Biochemist: This site on a Novosphingobium esterase mixes exposed hydrophobic side chains with arginines and lysines. How can a binder cover the greasy parts while accommodating those charges?

The target sequence is: MTNYRYPSEQDHVPLILLVPGAPLAEGHWMNRWARWSEHCRVLELGLWDEPHRNTWVNKLNLAVRRADRPVVIVTDDIAALALAWWVEFESVGKENPVLGAIVVNPPNMDLPGADRRLSRFGACPRQPLPFTSFMVGDLDASMAQQRSMIRLAKDWDSFPVCDDTRGDWASGWMILQSVLGEVPAASFSPGWSYDENLAVKQALRQWAGI

The starting 64-residue minibinder is: MSEEDEKELERSIRIINRLKEARPKFIESVGDEELGKRYANRLLYLAVKDPEWKDEMEEVFDAL

Structure prediction before any mutation:
């Protein structure tokens, strides 16, 4: 094996804090990401039967404060509320160690009474997040879930994306690169050049027979 | 949300649903599963973020 020298610039490599909304199944993409990269760390908030807002916020805050490097926060499901209330309670401004966030499949915040887990969180904060963020909806999401998510993304000033989050969610790695700013971009997809956009257009037309 | 913004949201949702329906055959037509998924995800992103691409996609779907 070639000796990979992770440069001493590894202090530029952020901590990727993976925050699940439930106990992780072995095949969950967050577990796979944590195996893929030493820079991914799972933060289990606990209290899965009766999530507690203040406890979850405190756990997230501690994890961020104890990081020895900048942080990207990746939430799944209800863990999005830990992020939102953390921003609110800690008065998180632009000067913070969080480079950005990826909010995956947030619950329907327009209908909080339908999800018992939301009962102890109060009204979801609807202010812009103070860092770059993407909000990812599953391809299998209902029309109601899609509408709720796009509205939430507008409120949080997140870029909405629809993606296939099943399996290992390898395509999410491209979203992460956009958060990290590792590839310059004229848009929110820094790995996409003009030539690649032309290839996508040609593929669409070829599929359609035009 | 303005009336114009609401109309754009409805357009995005319609296009996303057409892309989700077409996804398996679109990926197959690309001929490489990983590249096809990358392209399909790019189309979903553009359906939300790029007004000119929404016009392009609607023209394609209307021609079917």
């Amino acid at each position: 094996m070639t000796n990979y020298r992770y440069p001493s610039e590894q202090d530029h490599v952020p901590l990727i804090l993976l925050v699940p909304g439930a106990p992780l199944a072995e095949g969950h993409w967050m577990n796979r990401w944590a195996r893929w990269s030493e820079h991914c760390r799972v933060l289990e908030l606990g209290l899965w039967d009766e999530p507690h807002r203040n406890t979850w916020v405190n756990k997230l805050n501690l994890a961020v404060r104890r990081a020895d490097r900048p942080v990207v926060i990746v939430t799944d499901d209800i863990a999005a509320l830990a992020l939102a209330w953390w921003v609110e309670f800690e008065s998180v401004g632009k000067e913070n160690p969080v480079l950005g966030a990826i909010v995956v499949n947030p619950p329907n915040m327009d209908l909080p009474g339908a999800d018992r887990r939301l009962s102890r969180f109060g009204a979801c904060p609807r202010q812009p997040l103070p860092f770059t963020s993407f909000m990812v909806g599953d391809l299998d999401a209902s029309m109601a879930q899609q509408r709720s998510m796009i509205r939430l993304a507008k409120d949080w000033d997140s870029f909405p994306v629809c993606d296939d989050t099943r399996g290992d969610w390898a395509s999410g790695w491209m979203i992460l690169q956009s958060v990290l700013g590792e590839v310059p971009a004229a848009s929110f997809s820094p790995g996409w050049s003009y030539d690649e956009n032309l290839a996508v257009k040609q593929a669409l037309r070829q599929w359609a027979g035009i | 949300m303005s009336e114009e913004d609401e109309k754009e949201l409805e357009r995005s949702i319609r296009i996303i649903n057409r892309l989700k329906e077409a996804r398996p055959k679109f990926i197959e037509s690309v001929g490489d599963e990983e590249l096809g998924k990358r392209y399909a995800n790019r189309l979903l992103y553009l359906a939300v973020k790029d007004p000119e691409w929404k016009d392009e996609m609607e023209e394609v779907f209307d021609a079917l």

Structural biologist: Its three helices offer nonpolar side chains for burial and charged ones for pairing. All structures and binding changes here are computed predictions, not observations.

Biochemist: What do R23K, R42K and V60I do?

Structural biologist: The variant scores below the starting design, our incumbent. Binder Arg23 rests against target Leu139, Arg42 hydrogen-bonds to target Asn197, and Val60 meets target Leu204 and Ile210. Lysine keeps the charge but may miss arginine's reach, though the variant cannot be placed reliably.

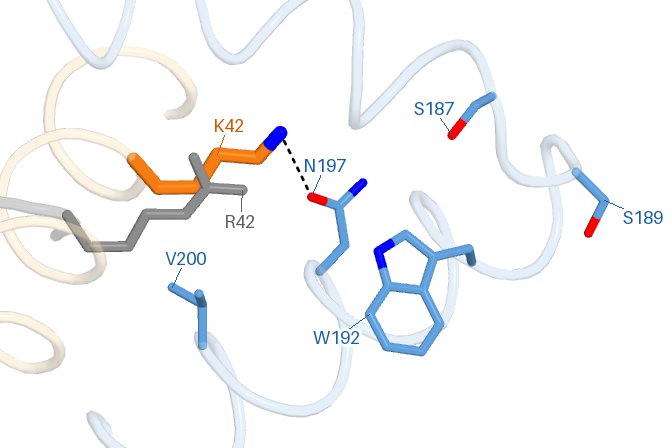
R42K near target Trp192, Asn197 and Val200, with the old side chain gray, the new orange and target residues blue. Dashes in these pictures mark polar contacts in a single prediction; only those that persist from model to model count as bonds in the text.

Biochemist: And I13V, F26S and L44E?

Structural biologist: That scores below the incumbent. Binder Ile13 covers target Ile150, Phe26 covers target Ala203, Leu204 and Trp207, and Leu44 meets target Leu139 and Cys162. The new arrangement is uncertain, but smaller or more polar side chains plausibly sacrifice hydrophobic burial.

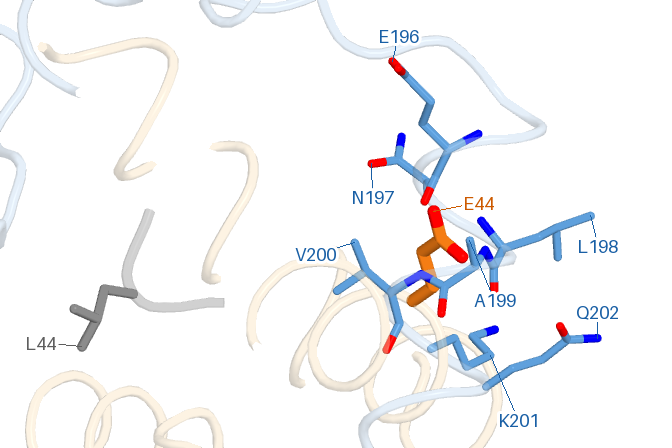
L44E, overlaid on the incumbent's pose, with target Glu196 through Gln202.

Biochemist: What about I13F with K25V?

Structural biologist: The pair scores below the incumbent. In the first helix, phenylalanine might crowd target Ile150, while valine replaces a lysine that only grazes target Trp207. No dependable structure settles the cause.

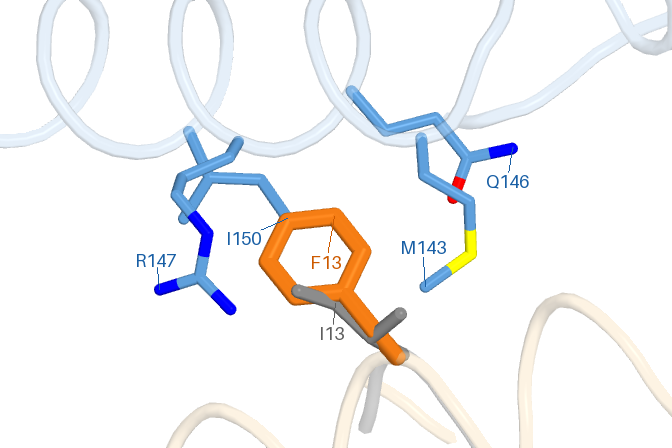
I13F, overlaid near target Gln146, Arg147 and Ile150.

Biochemist: How do S29I, R38A and Y39L fare?

Structural biologist: They score below the incumbent. Binder Ser29 touches target Trp207, Arg38 pairs with target Glu196, and Tyr39 spans target Trp192, Ala199, Val200 and Ala203. Leucine may cover that patch less fully than a ring, although its placement is unresolved.

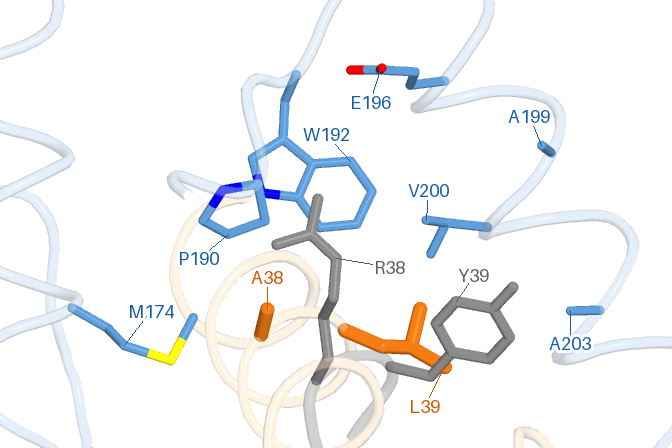
Y39L and R38A near target Trp192, Glu196 and Val200.

Biochemist: What happens with L9F, R38E and L43H?

Structural biologist: This variant scores below the incumbent, and its geometry is unclear. Binder Leu9 lies against target Ile150, and Leu43 against target Val200 and Leu204. Histidine may be too polar there, and glutamate could repel target Glu196.

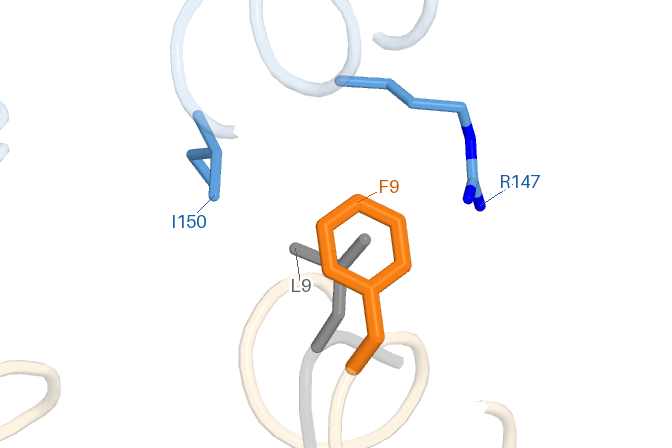
L9F, overlaid beside target Arg147 and Ile150.

Biochemist: And R38A, L44R and K49F?

Structural biologist: These score above the incumbent and are carried forward. Along the second helix, Ala38 gives up the salt bridge to target Glu196, while Arg44 trades target Leu139 for Pro160 and keeps Cys162. Where lysine met target Phe159, binder Phe49 lies against target Lys154, Asp157 and Ser158. Binder Ile16, Asn17 and Asn41 also gain target Ile150, Gln146 and Val161, respectively. Packing by the ring and arginine's long stem may reseat the binder, but no substitution earns individual credit.

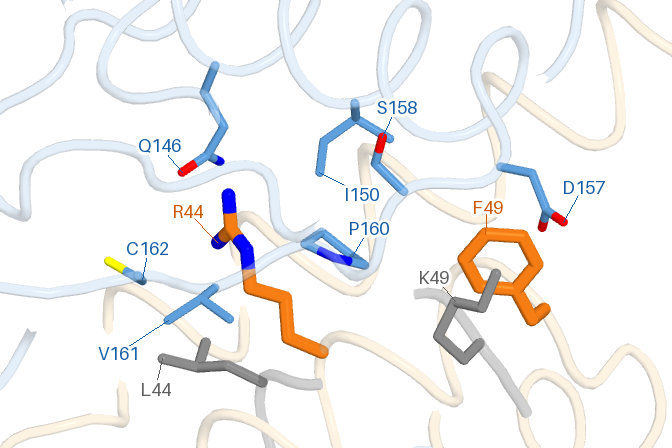
K49F and L44R near target Asp157, Ser158, Pro160 and Cys162.

Biochemist: What comes of E6R, Y39H and F49V?

Structural biologist: They score far below the new incumbent. Binder Glu6 pairs with target Arg147, so reversing its charge invites repulsion. Replacing binder Tyr39 and Phe49 may also weaken packing near target Val200 and Lys154, though the new contacts are unknown.

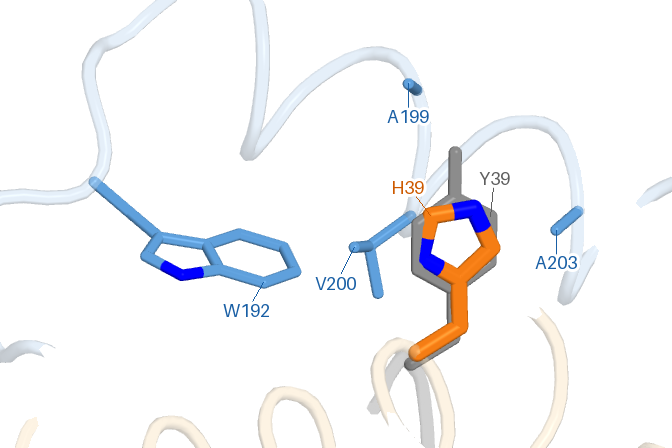
Y39H, overlaid near target Trp192, Val200 and Ala203.

Biochemist: How about K25S with A40V?

Structural biologist: That scores above the incumbent and replaces it. Binder Ser25 hydrogen-bonds to target Trp207, which lysine merely brushed, and Val40 lightly touches target Leu139, where alanine had no stable partner. The short hydroxyl may suit the indole's edge, but the substitutions are not separated. Elsewhere, binder Glu6 gains target Arg151, while contacts with target Gln146 and Asp157 drop away.

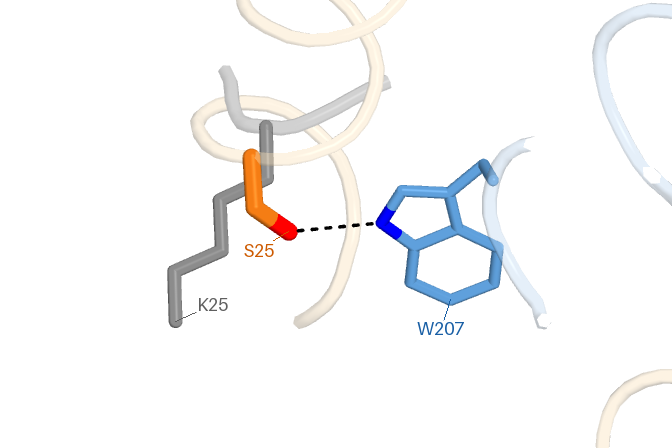
K25S beside target Trp207.

Biochemist: And R23G with L64I?

Structural biologist: The pair scores far below the incumbent, without a trustworthy placement. Glycine removes the side chain covering target Leu139 and could loosen the first helix. The binder's terminal Leu64 meets target Trp207 and Ala208, where isoleucine's branching may fit poorly.

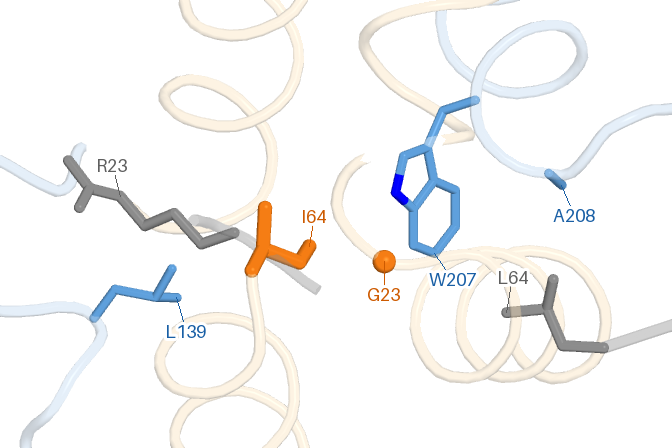
L64I and R23G, overlaid with target Leu139, Trp207 and Ala208.

Biochemist: What do R23K, S25K and W53L give?

Structural biologist: A variant scoring far below the incumbent. It removes the serine bonded to target Trp207, the arginine on target Leu139, and the third helix's broad ring against target Asn197 and Lys201. Any could matter, since the resulting interface is uncertain.

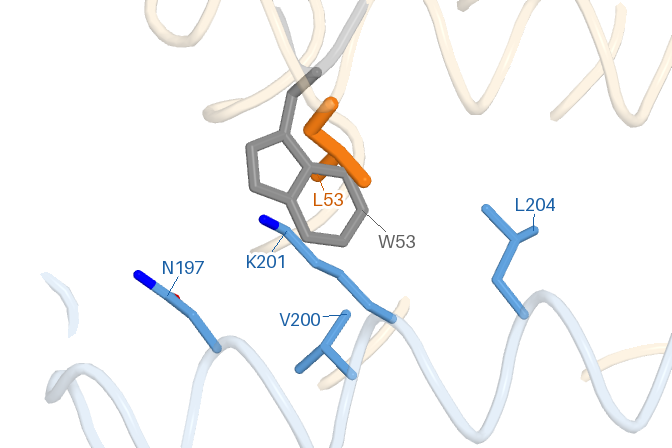
W53L near target Asn197, Val200 and Lys201.

Biochemist: What about L9H, E10D and F26S?

Structural biologist: Together they score far below the incumbent. Lacking a firm structure, I infer that histidine suits target Ile150 poorly, aspartate may fall short of target Arg147, and serine leaves target Leu204 and Trp207 less covered.

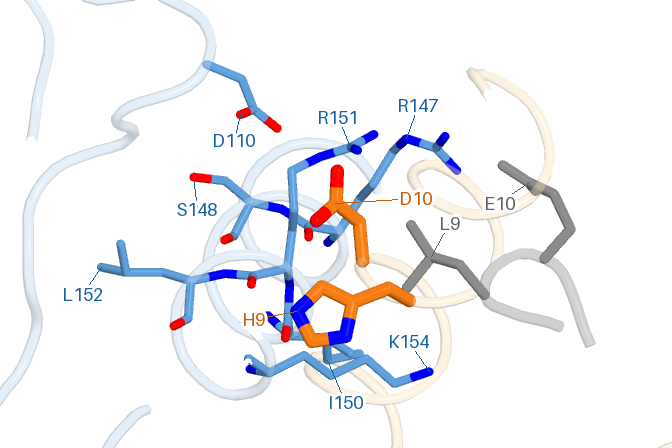
L9H and E10D, overlaid near target Arg147, Ile150 and Arg151.

Biochemist: And E6R, K20Q and F49V?

Structural biologist: This set scores far below the incumbent. Binder Glu6 now pairs with target Arg151, Lys20 hydrogen-bonds to the target backbone at Asp140 and Ala141, and Phe49 rests on target Pro160. Repulsion and reduced reach are plausible, but the variant's contacts cannot be assigned.

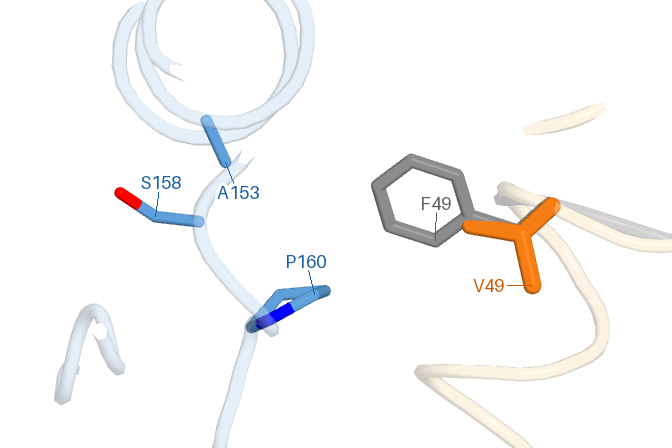
F49V, overlaid near target Ala153, Ser158 and Pro160.

Biochemist: How do S25K, R42K and W53L fare?

Structural biologist: They score far below the incumbent. Binder Lys25 only skims target Trp207, losing serine's hydrogen bond. Binder Lys42 settles on target Val200, abandoning arginine's contact with Trp192 and bond to Asn197. Binder Leu53 keeps target Lys201 but also loses Asn197. This suggests that keeping charge or hydrophobicity cannot replace specific geometry.

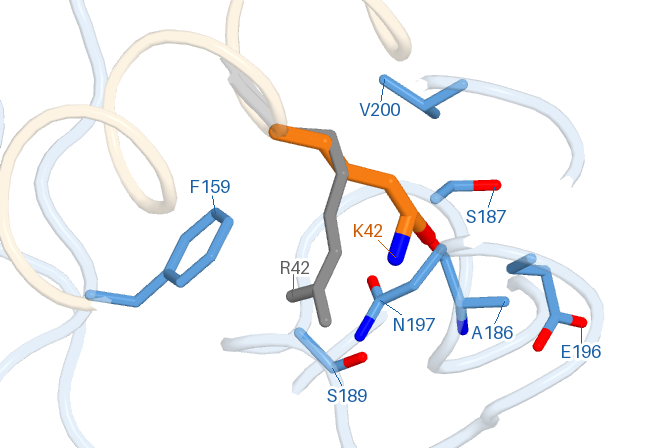
R42K near target Glu196, Asn197 and Val200.

Biochemist: What happens with I16M, L43F and F49L?

Structural biologist: The result scores far below the incumbent. Binder Ile16 meets target Ile150, Leu43 meets target Val200 and Leu204, and Phe49 meets target Pro160. All stay hydrophobic, so shape may be responsible, though no reliable arrangement shows how.

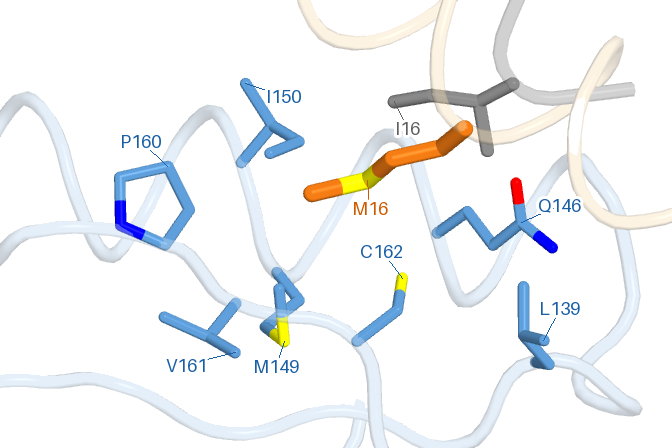
I16M near target Gln146, Met149 and Ile150.

Biochemist: And N17R, R23K and F61V?

Structural biologist: That scores far below the incumbent, with its position unresolved. Binder Asn17, Arg23 and Phe61 touch target Met143, Leu139 and Trp207, respectively. The incoming arginine may crowd its neighbor, and valine offers the indole less surface than phenylalanine.

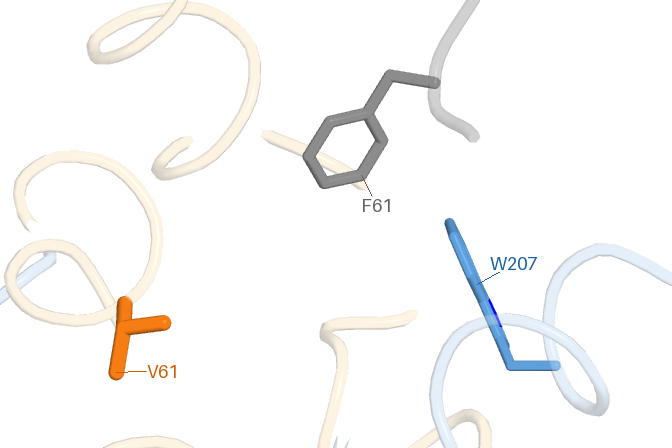
F61V, overlaid beside target Trp207.

Biochemist: What about E33P, M57L and E59K?

Structural biologist: The variant scores above the incumbent and takes its place. Binder Leu57 nestles against target Leu204, which methionine hardly reached, so branching may improve the fit. Binder Lys59 loses glutamate's faint touch on target Arg205, and position 33 has no lasting contact before or after, so contacts don't explain their roles. Binder Ile16 and Asn17 regain target Gln146. The gain belongs to the combination.

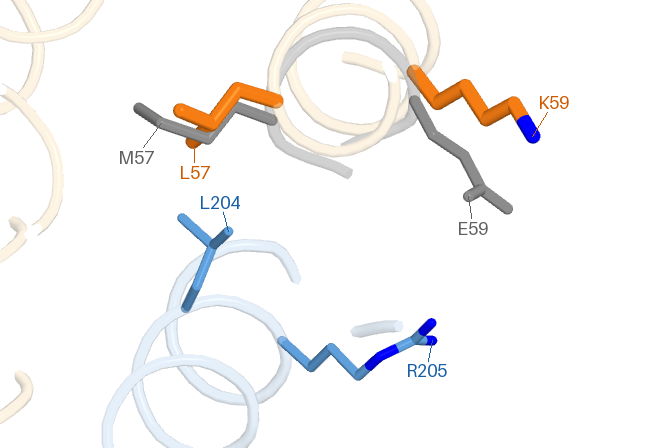
M57L and E59K near target Leu204 and Arg205.

Biochemist: Which design comes out best overall?

Structural biologist: This one, carrying K25S, E33P, R38A, A40V, L44R, K49F, M57L and E59K. It scores far above the start, with a confidently predicted interface.

Its sequence is: MSEEDEKELERSIRIINRLKEARPSFIESVGDPELGKAYVNRLRYLAVFDPEWKDELEKVFDAL

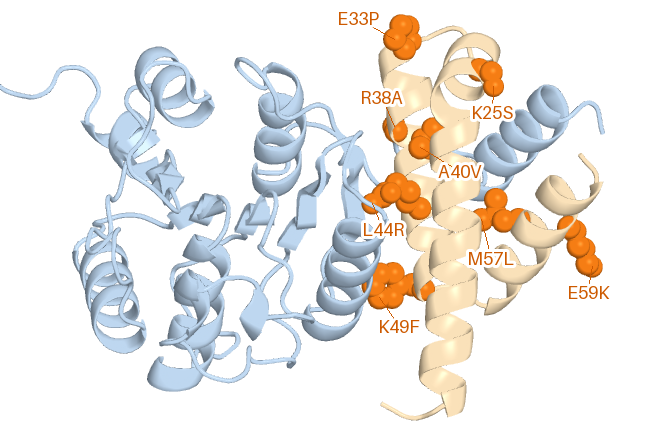
The whole final complex, with the target pale blue, the binder pale orange and side chains differing from the start as orange spheres.

Biochemist: So what does this target want from a binder?

Structural biologist: The predictions favor hydrophobic cover for the target helix bearing Val200, Leu204 and Trp207: aromatics at binder positions 26, 39, 53 and 61, and aliphatic side chains at 43, 57, 60 and 64. Binder Ile13 and Ile16 cover target Ile150, while binder Arg44 and Phe49 engage the strand around target Pro160.

They also favor well-placed polar groups: binder Glu6 and Glu10 facing target Arg147, Lys20 reaching the target backbone, and Asn17, Ser25 and Arg42 hydrogen-bonding to target Gln146, Trp207 and Asn197, respectively.

They disfavor shrinking the interface aromatics, putting positive charge at binder position 6, and swapping binder Arg23 or Arg42 for lysine. Because the substitutions come in groups, each of these preferences remains an inference.